Interviewer: What surface of the target does this binder cover?

Designer: Mostly strands and neighbouring loops, where aromatic and aliphatic side chains lie among charged ones. The target is aminoacyl tRNA synthase complex-interacting multifunctional protein 1-like isoform X1 from Macrosteles quadrilineatus, possibly just one domain of it. The design is a helical minibinder of 69 residues. All the structures and binding effects we discuss are computed, not measured.

Interviewer: Here is the target sequence: MAPSFKVPGPIDFRRFDIRIARIHHIFPMEKFIDGCTNNMHNMHYYKGPEDDLDMDIKLVINDVAKHYPEDALIDKMVVMLCNCFVTEIDQFKNRGKFLCAVSGDKVELLLPPPGGSEGDEVIVDGFPRDPDEPFMMPHEHAFELVSPDFKVDSSGQAVYKDIPLKVEGKGIIKAETLYDCPIKFL

And here is the starting binder, our first incumbent, meaning the best design so far: GLSPRENYIVSAIALLVLQILGYIESEDEVQEKLRESRGKEADEVIEELLERIDPEDREEFERHVDRYR

Predicted structure:
């Protein structure tokens, strides 16, 4: 039996594959795709055995860079949803979404804890990870049903259903300045 | 020098620039070529890719990759 026969789990955080990622390069797509504003490139490095260089390369396409100084995002550590349904923009596949604090017109990438590394899993106590693979399929609407429960609390912590998002052994994911507001997946 | 991981990342950036410039048609081709570059130094990959790029596009390609060389 190629596919697992496990019963589909609850539609909650456990479906989401949220990880720490690094923005390795940015492509300003407006030169190449009419109507695109800023586009971002993010490569998610898979941490395998020492001699295994398989990497999960993910292109993330959005306009988050317009909220930052030019070139401020290269090498920035970010918090990324890795298993959203793939969408296409021209010949490019958007394979991820960044978690951002959003308040009015202000958008801010969430901050990993100190010591966070590319590929580190983001966890929420009480919701053991069981992400959909390879992607959350649209027909269950898991993204739309789960994503509204993410927010930044009044102390600046990123939370899901009021439980902190964290990296095991490293700390809590936080917003820099935008508190008491929704988290959007961009 | 660059570590094996760093060489792989820079090679990926170079291949994606080729896709953006229209020399590679799909992400699947990028992934295939990236796997074929395993074990090579990024400079070696970049030099091979430059041979495929028309002269008018070389400055744009180099602008993206020279940051990492």
């Amino acid at each position: 039996m190629a596919p697992s026969f496990k019963v589909p789990g609850p539609i909650d955080f456990r479906r989401f594959d949220i990880r720490i990622a690094r923005i390795h390069h940015i492509f300003p797509m407006e030169k190449f795709i009419d109507g695109c504003t800023n586009n971002m490139h993010n490569m998610h490095y898979y941490k395998g055995p020492e001699d295994d260089l398989d990497m999960d390369i993910k292109l993330v396409i959005n306009d988050v860079a317009k909220h930052y100084p030019e070139d401020a995002l290269i090498d920035k550590m970010v918090v990324m949803l890795c298993n959203c349904f793939v969408t296409e923009i021209d010949q490019f596949k958007n394979r991820g979404k960044f978690l951002c604090a959003v308040s009015g017109d202000k958008v801010e990438l969430l901050l990993p804890p100190p010591g966070g590394s590319e590929g580190d899993e983001v966890i929420v106590d009480g919701f053991p990870r069981d992400p959909d693979e390879p992607f959350m399929m649209p027909h269950e609407h898991a993204f739309e049903l789960v994503s509204p429960d993410f927010k930044v609390d009044s102390s600046g912590q990123a939370v899901y259903k009021d439980i902190p998002l964290k990296v095991e052994g490293k700390g809590i994911i936080k917003a820099e300045t935008l508190y008491d507001c929704p988290i959007k997946f961009l | 020098g660059l570590s094996p991981r760093e060489n792989y990342i820079v090679s990926a950036i170079a291949l994606l620039v080729l896709q953006i410039l229209g020399y590679i048609e799909s992400e699947d081709e990028v992934q295939e070529k990236l796997r074929e570059s395993r074990g090579k130094e990024a400079d070696e990959v970049i030099e091979e890719l430059l041979e495929r790029i028309d002269p008018e596009d070389r400055e744009e390609f180099e602008r993206h990759v020279d940051r990492y060389r």

Binder R67, in helix 4, rests against target I74. Does R67->E make this a better binder?

Designer: No, it is predicted to be a worse one. The glutamate only grazes target H25. Arginine's reach probably matters, and a negative charge may sit poorly near target D71.

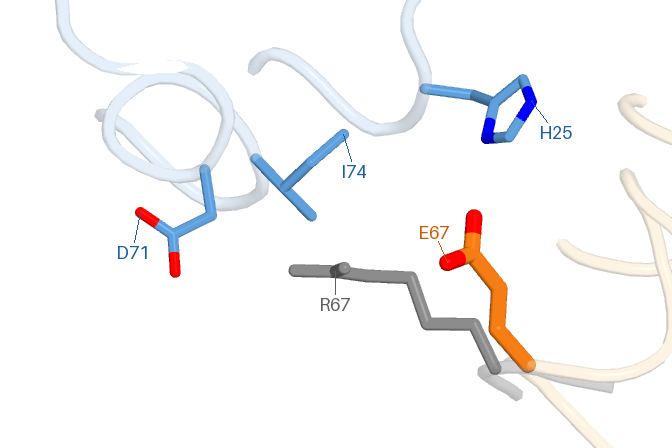
R67->E beside target H25, D71 and I74, with the old side chain gray, the new one orange and target residues blue. Throughout, dashed lines are the polar contacts of just the one model drawn; the text follows the consensus of the predictions, so the two can differ.

Interviewer: Binder Y8, in helix 1, lies against target L53 and M55. Does binding get worse or better with Y8->A?

Designer: Most likely neither, by the prediction. Alanine hardly reaches those residues, which suggests the ring contributes little.

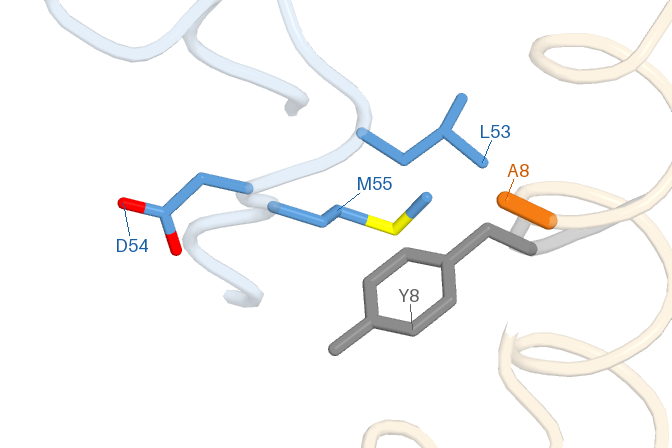
Y8->A near target L53, D54 and M55.

Interviewer: Binder I20, in helix 1, nestles among target F27, M29, F32 and F92. How would binding shift with I20->E?

Designer: It is expected to weaken greatly. The binder cannot be placed reliably, so its new contacts are unknown. The likely cost is burying a charge among nonpolar side chains, which cannot replace the water it gives up.

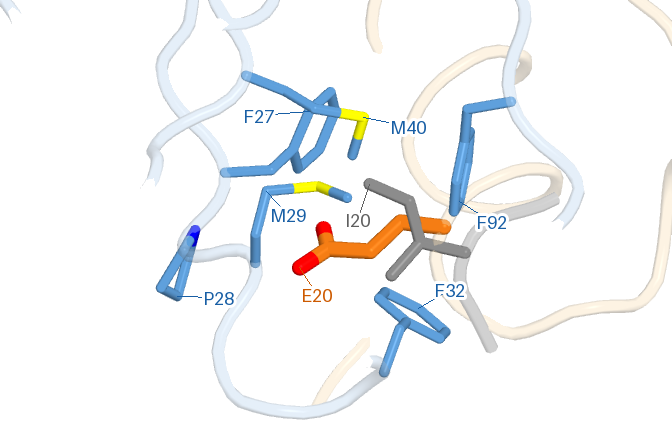
I20->E among target F27, M29, F32 and F92.

Interviewer: Binder R38, in a loop, brushes target D51, D52 and L53. Is the R38->Y variant stronger than the incumbent?

Designer: No, it is modelled as equivalent. Tyrosine finds no lasting contact, probably because the position is peripheral. Elsewhere, binder Q19 gains a hydrogen bond to the backbone of target Q91, without evident benefit.

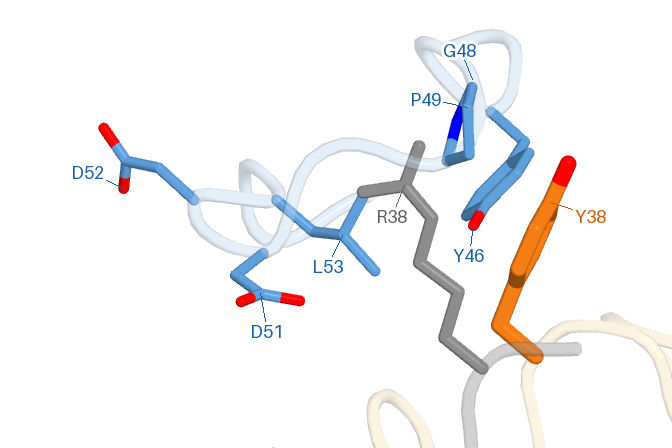
R38->Y near target Y46, D51, D52 and L53.

Interviewer: Binder I9, in helix 1, touches target H24, M43 and M55. Does I9->M improve the binder?

Designer: No, predicted binding is no different. Methionine meets target H24 and H44, and binder R5 loses its salt bridge to target E118. One nonpolar side chain seems to serve about as well as the other.

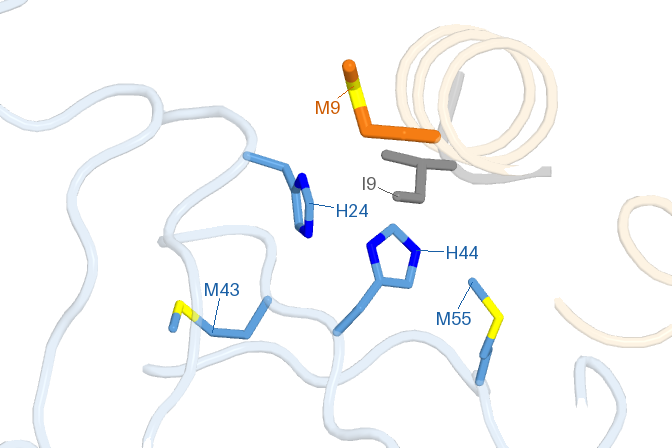
I9->M with target H24, M43, H44 and M55.

Interviewer: Binder H64, in helix 4, hydrogen bonds to target H25. Is binding worse or better with H64->Y?

Designer: Worse, the prediction says, and no dependable bound arrangement emerges. The longer tyrosine may be unable to reproduce histidine's hydrogen bond in the same space.

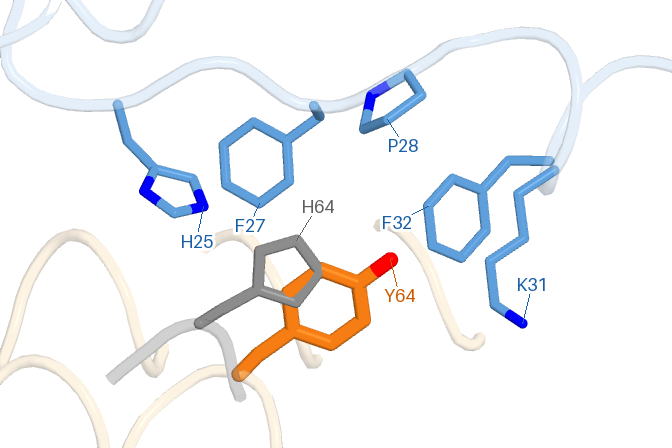
H64->Y near target H25, F27, P28 and K31.

Interviewer: Binder V17, in helix 1, leans on target F27. How would binding shift if the binder took on V17->A?

Designer: It is predicted to strengthen, so this becomes the incumbent. Alanine only skims F27, but two hydrogen bonds appear: binder Q19 to the backbone of target Q91, and the backbone of binder I20 to target K31. A smaller side chain may let the helix settle more favorably.

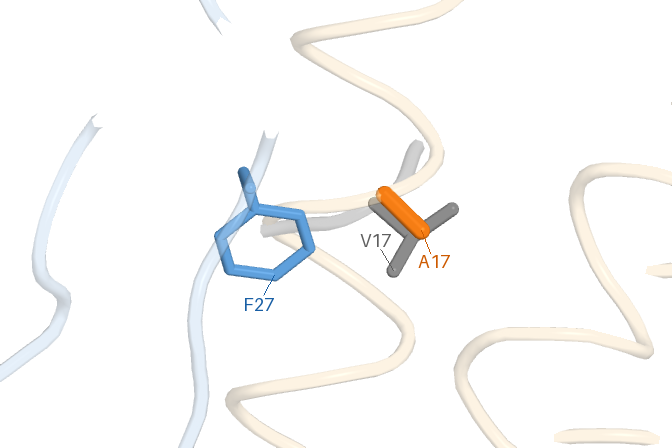
V17->A beside target F27.

Interviewer: Binder I13, in helix 1, now contacts target H25 and F27. Is the I13->V variant stronger than the incumbent?

Designer: No, the computed binding is equivalent. Valine touches target H25 and M40. Among other shifts, binder L16 also meets M40, while binder I9 leaves target M55. The gains and losses plausibly cancel.

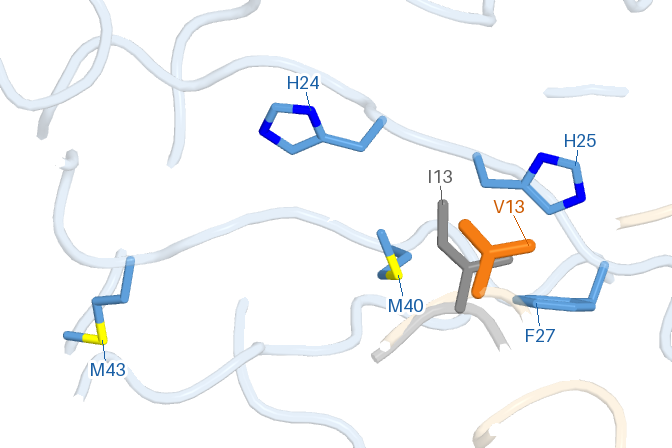
I13->V with target H24, H25, F27 and M40.

Interviewer: Binder R5, in helix 1, forms a salt bridge with target E118 but sits near the positive target R22. Does R5->N make a better binder?

Designer: No, it is expected to be no different. Asparagine just brushes target M55. Removing an attraction and a repulsion together may leave little net change.

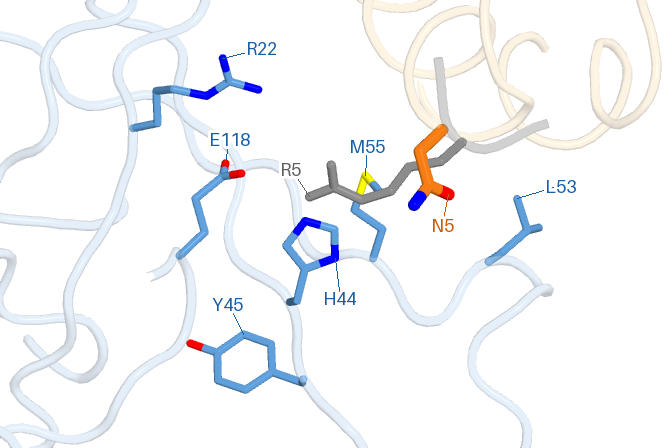
R5->N near target R22, M55 and E118.

Interviewer: Binder R35, in helix 2, scarcely reaches target D54. Does binding get worse or better with R35->A?

Designer: Most likely neither, as modelled. Alanine makes no stable contact, and there was probably little to lose. Nearby, binder R38 trades a salt bridge with target D54 for a hydrogen bond to the backbone of target L53.

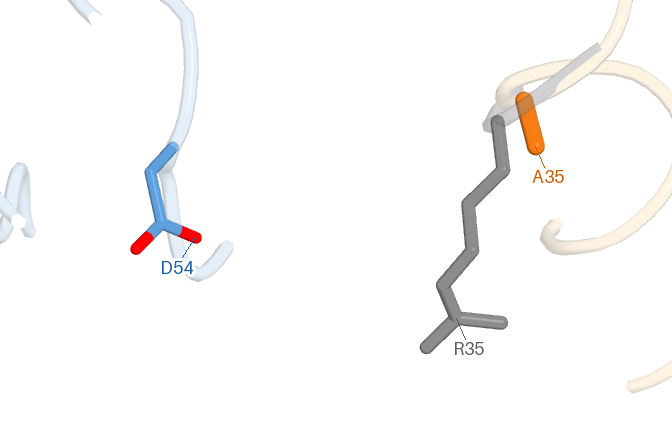
R35->A beside target D54.

Interviewer: Binder E27, in helix 2, lies against target R95 in a salt bridge. How would binding respond to E27->Q?

Designer: It would probably not shift, according to the prediction. Glutamine gives up the salt bridge and rests on target L59 and K93, which may compensate.

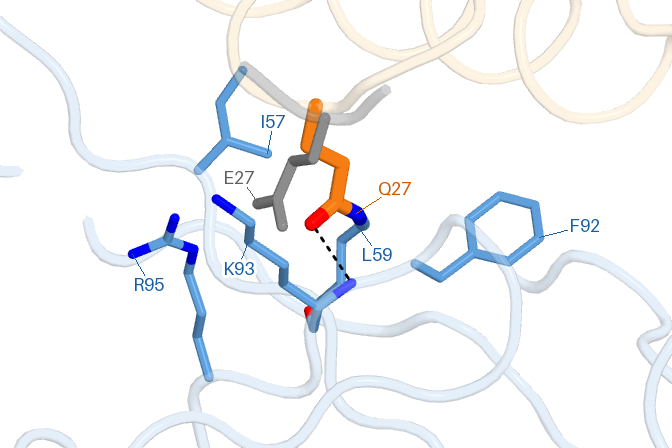
E27->Q with target L59, K93 and R95.

Interviewer: Back in helix 1, binder I20 still touches target F27, M29, F32 and F92, and its backbone hydrogen bonds to target K31. Is the I20->Y variant stronger than the incumbent?

Designer: Yes, it is predicted to be stronger, and it joins A17 in the new incumbent. Tyrosine lies against target F27, P28, M29, K31 and F32, and hydrogen bonds to the backbone of P28. Its ring probably suits this aromatic patch, while its hydroxyl offers a polar contact without the charge that glutamate brings.

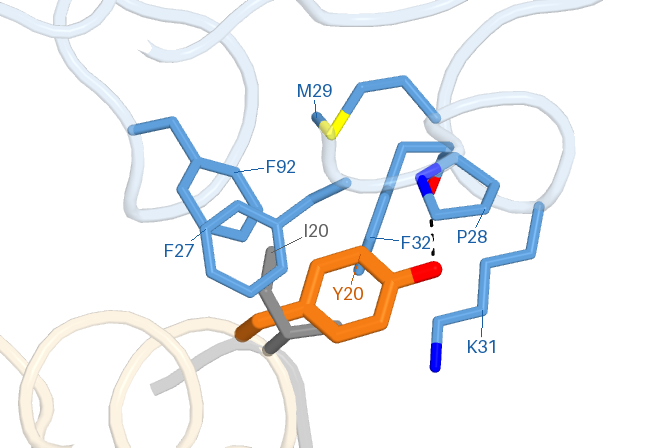
I20->Y among target F27, P28, M29, K31, F32 and F92.

Interviewer: Binder E27, in helix 2, retains its salt bridge to target R95. Does E27->N make this a better binder?

Designer: No, a worse one in the prediction. Asparagine makes only glancing contact with target L59, Q91, F92 and K93. Since the equally neutral glutamine is tolerated, albeit on the earlier incumbent, length seems more important than charge here.

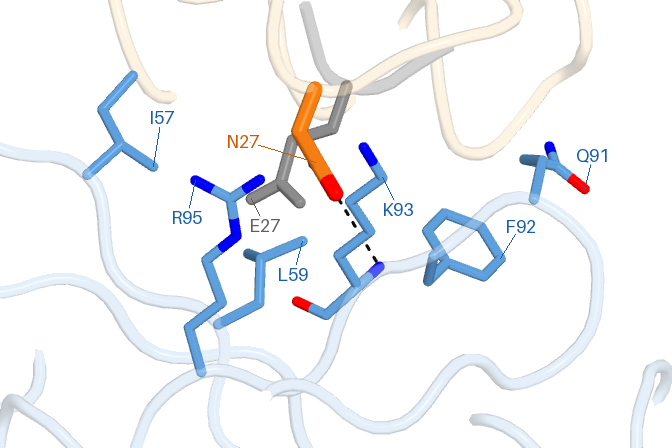
E27->N near target L59, Q91, F92, K93 and R95.

Interviewer: The binder's loop residue R38 now grazes target L53 and D54. Is binding worse or better with R38->G?

Designer: Neither is expected. Glycine holds no contact. Binder E27 and R67 lose their salt bridges, while helix 2 gains contacts with target I57, L59 and K93. As with tyrosine, the result suggests this side chain matters little.

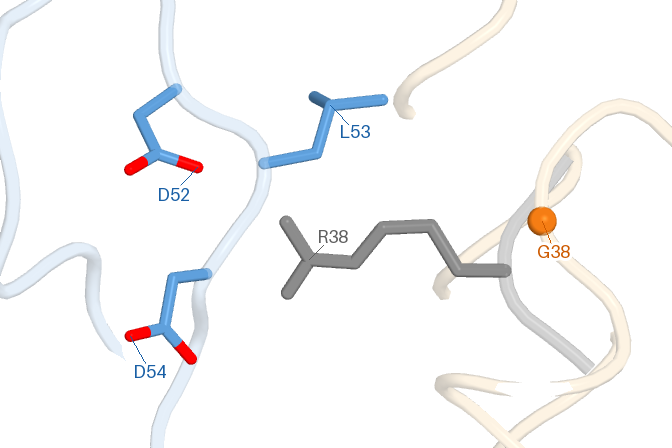
R38->G near target D52, L53 and D54.

Interviewer: This trial combines substitutions. In helix 1, binder Y8 touches target M55, and binder Q19 touches target F92 and hydrogen bonds to the backbone of target Q91. In helix 2, binder Q31 hydrogen bonds to the backbone of target I57. How would binding shift with Y8->H/Q19->L/Q31->E?

Designer: It is computed to strengthen, and all three enter the incumbent. H8 rests on target L53 and M55. L19 lies against target Q91 and F92, with its own backbone hydrogen bonding to Q91. E31 hardly meets target I57. Binder E27 also gains contact with target L59 and a hydrogen bond to the backbone of target K93. Leucine may suit the neighbouring aromatic ring, but no trial separates these substitutions, so none can take the credit.

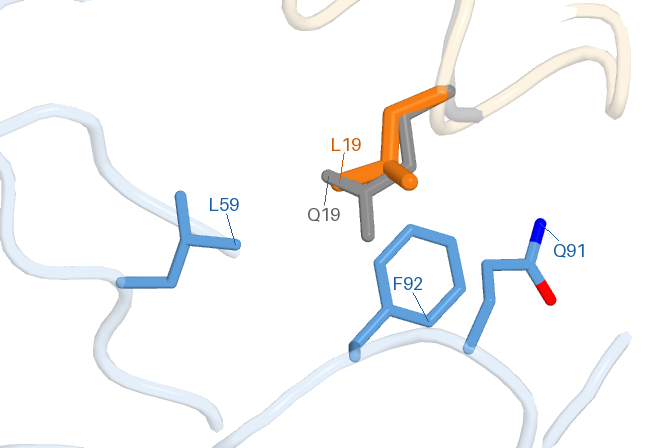
Q19->L with target L59, Q91 and F92.

Interviewer: Binder L16, in helix 1, sits against target F27 and L59. Is the L16->I variant stronger than the incumbent?

Designer: No, it is predicted to be equivalent, so leucine stays. Isoleucine keeps both contacts and adds target I57, and binder H64 settles against target H25. The contacts do not explain why these additions bring no gain.

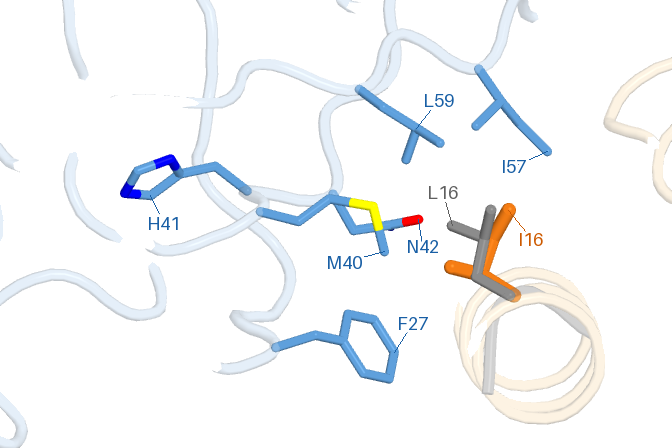
L16->I near target F27, I57 and L59.

Interviewer: Which design comes out best overall?

Designer: The one carrying Y8->H/V17->A/Q19->L/I20->Y/Q31->E, which is predicted to bind far better than the start. Its sequence is: GLSPRENHIVSAIALLALLYLGYIESEDEVEEKLRESRGKEADEVIEELLERIDPEDREEFERHVDRYR

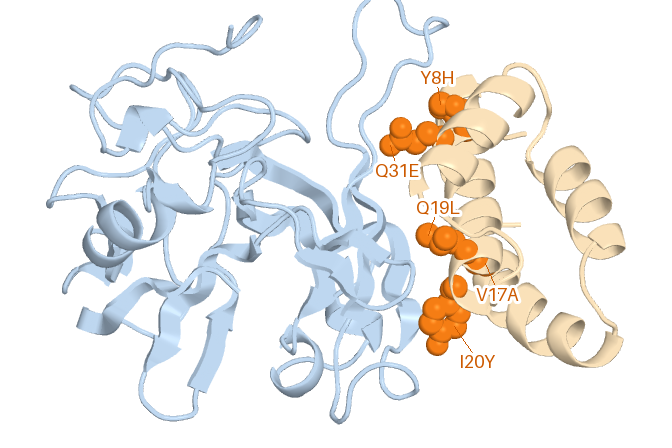
The whole final complex, with the target pale blue, the binder pale orange and side chains that differ from the start as orange spheres.

Interviewer: What does this target want from a binder?

Designer: The predictions favor a largely nonpolar face on helix 1, set against target F27, F32 and F92. That means tyrosine at binder position 20, able to reach the backbone of target P28, a small alanine at 17, and nonpolar side chains at 9, 13 and 16, where conservative swaps are tolerated. Binder L19 is supported only together with H8 and E31.

Around that core, they favor polar side chains of suitable length. Binder position 27 does well with glutamate or glutamine, reaching toward target L59, K93 and R95. In helix 4, binder H64 hydrogen bonds to target H25, and binder R67 pairs with target D71 while touching target I74. Binder Y68 hydrogen bonds to target H25 and the backbone of target H24, though no trial tests it. The single substitutions at binder positions 5, 8, 35 and 38 make little predicted difference.

What the predictions disfavor in the binder is glutamate at 20 above all, along with charge reversal at 67, tyrosine at 64 and the shorter asparagine at 27.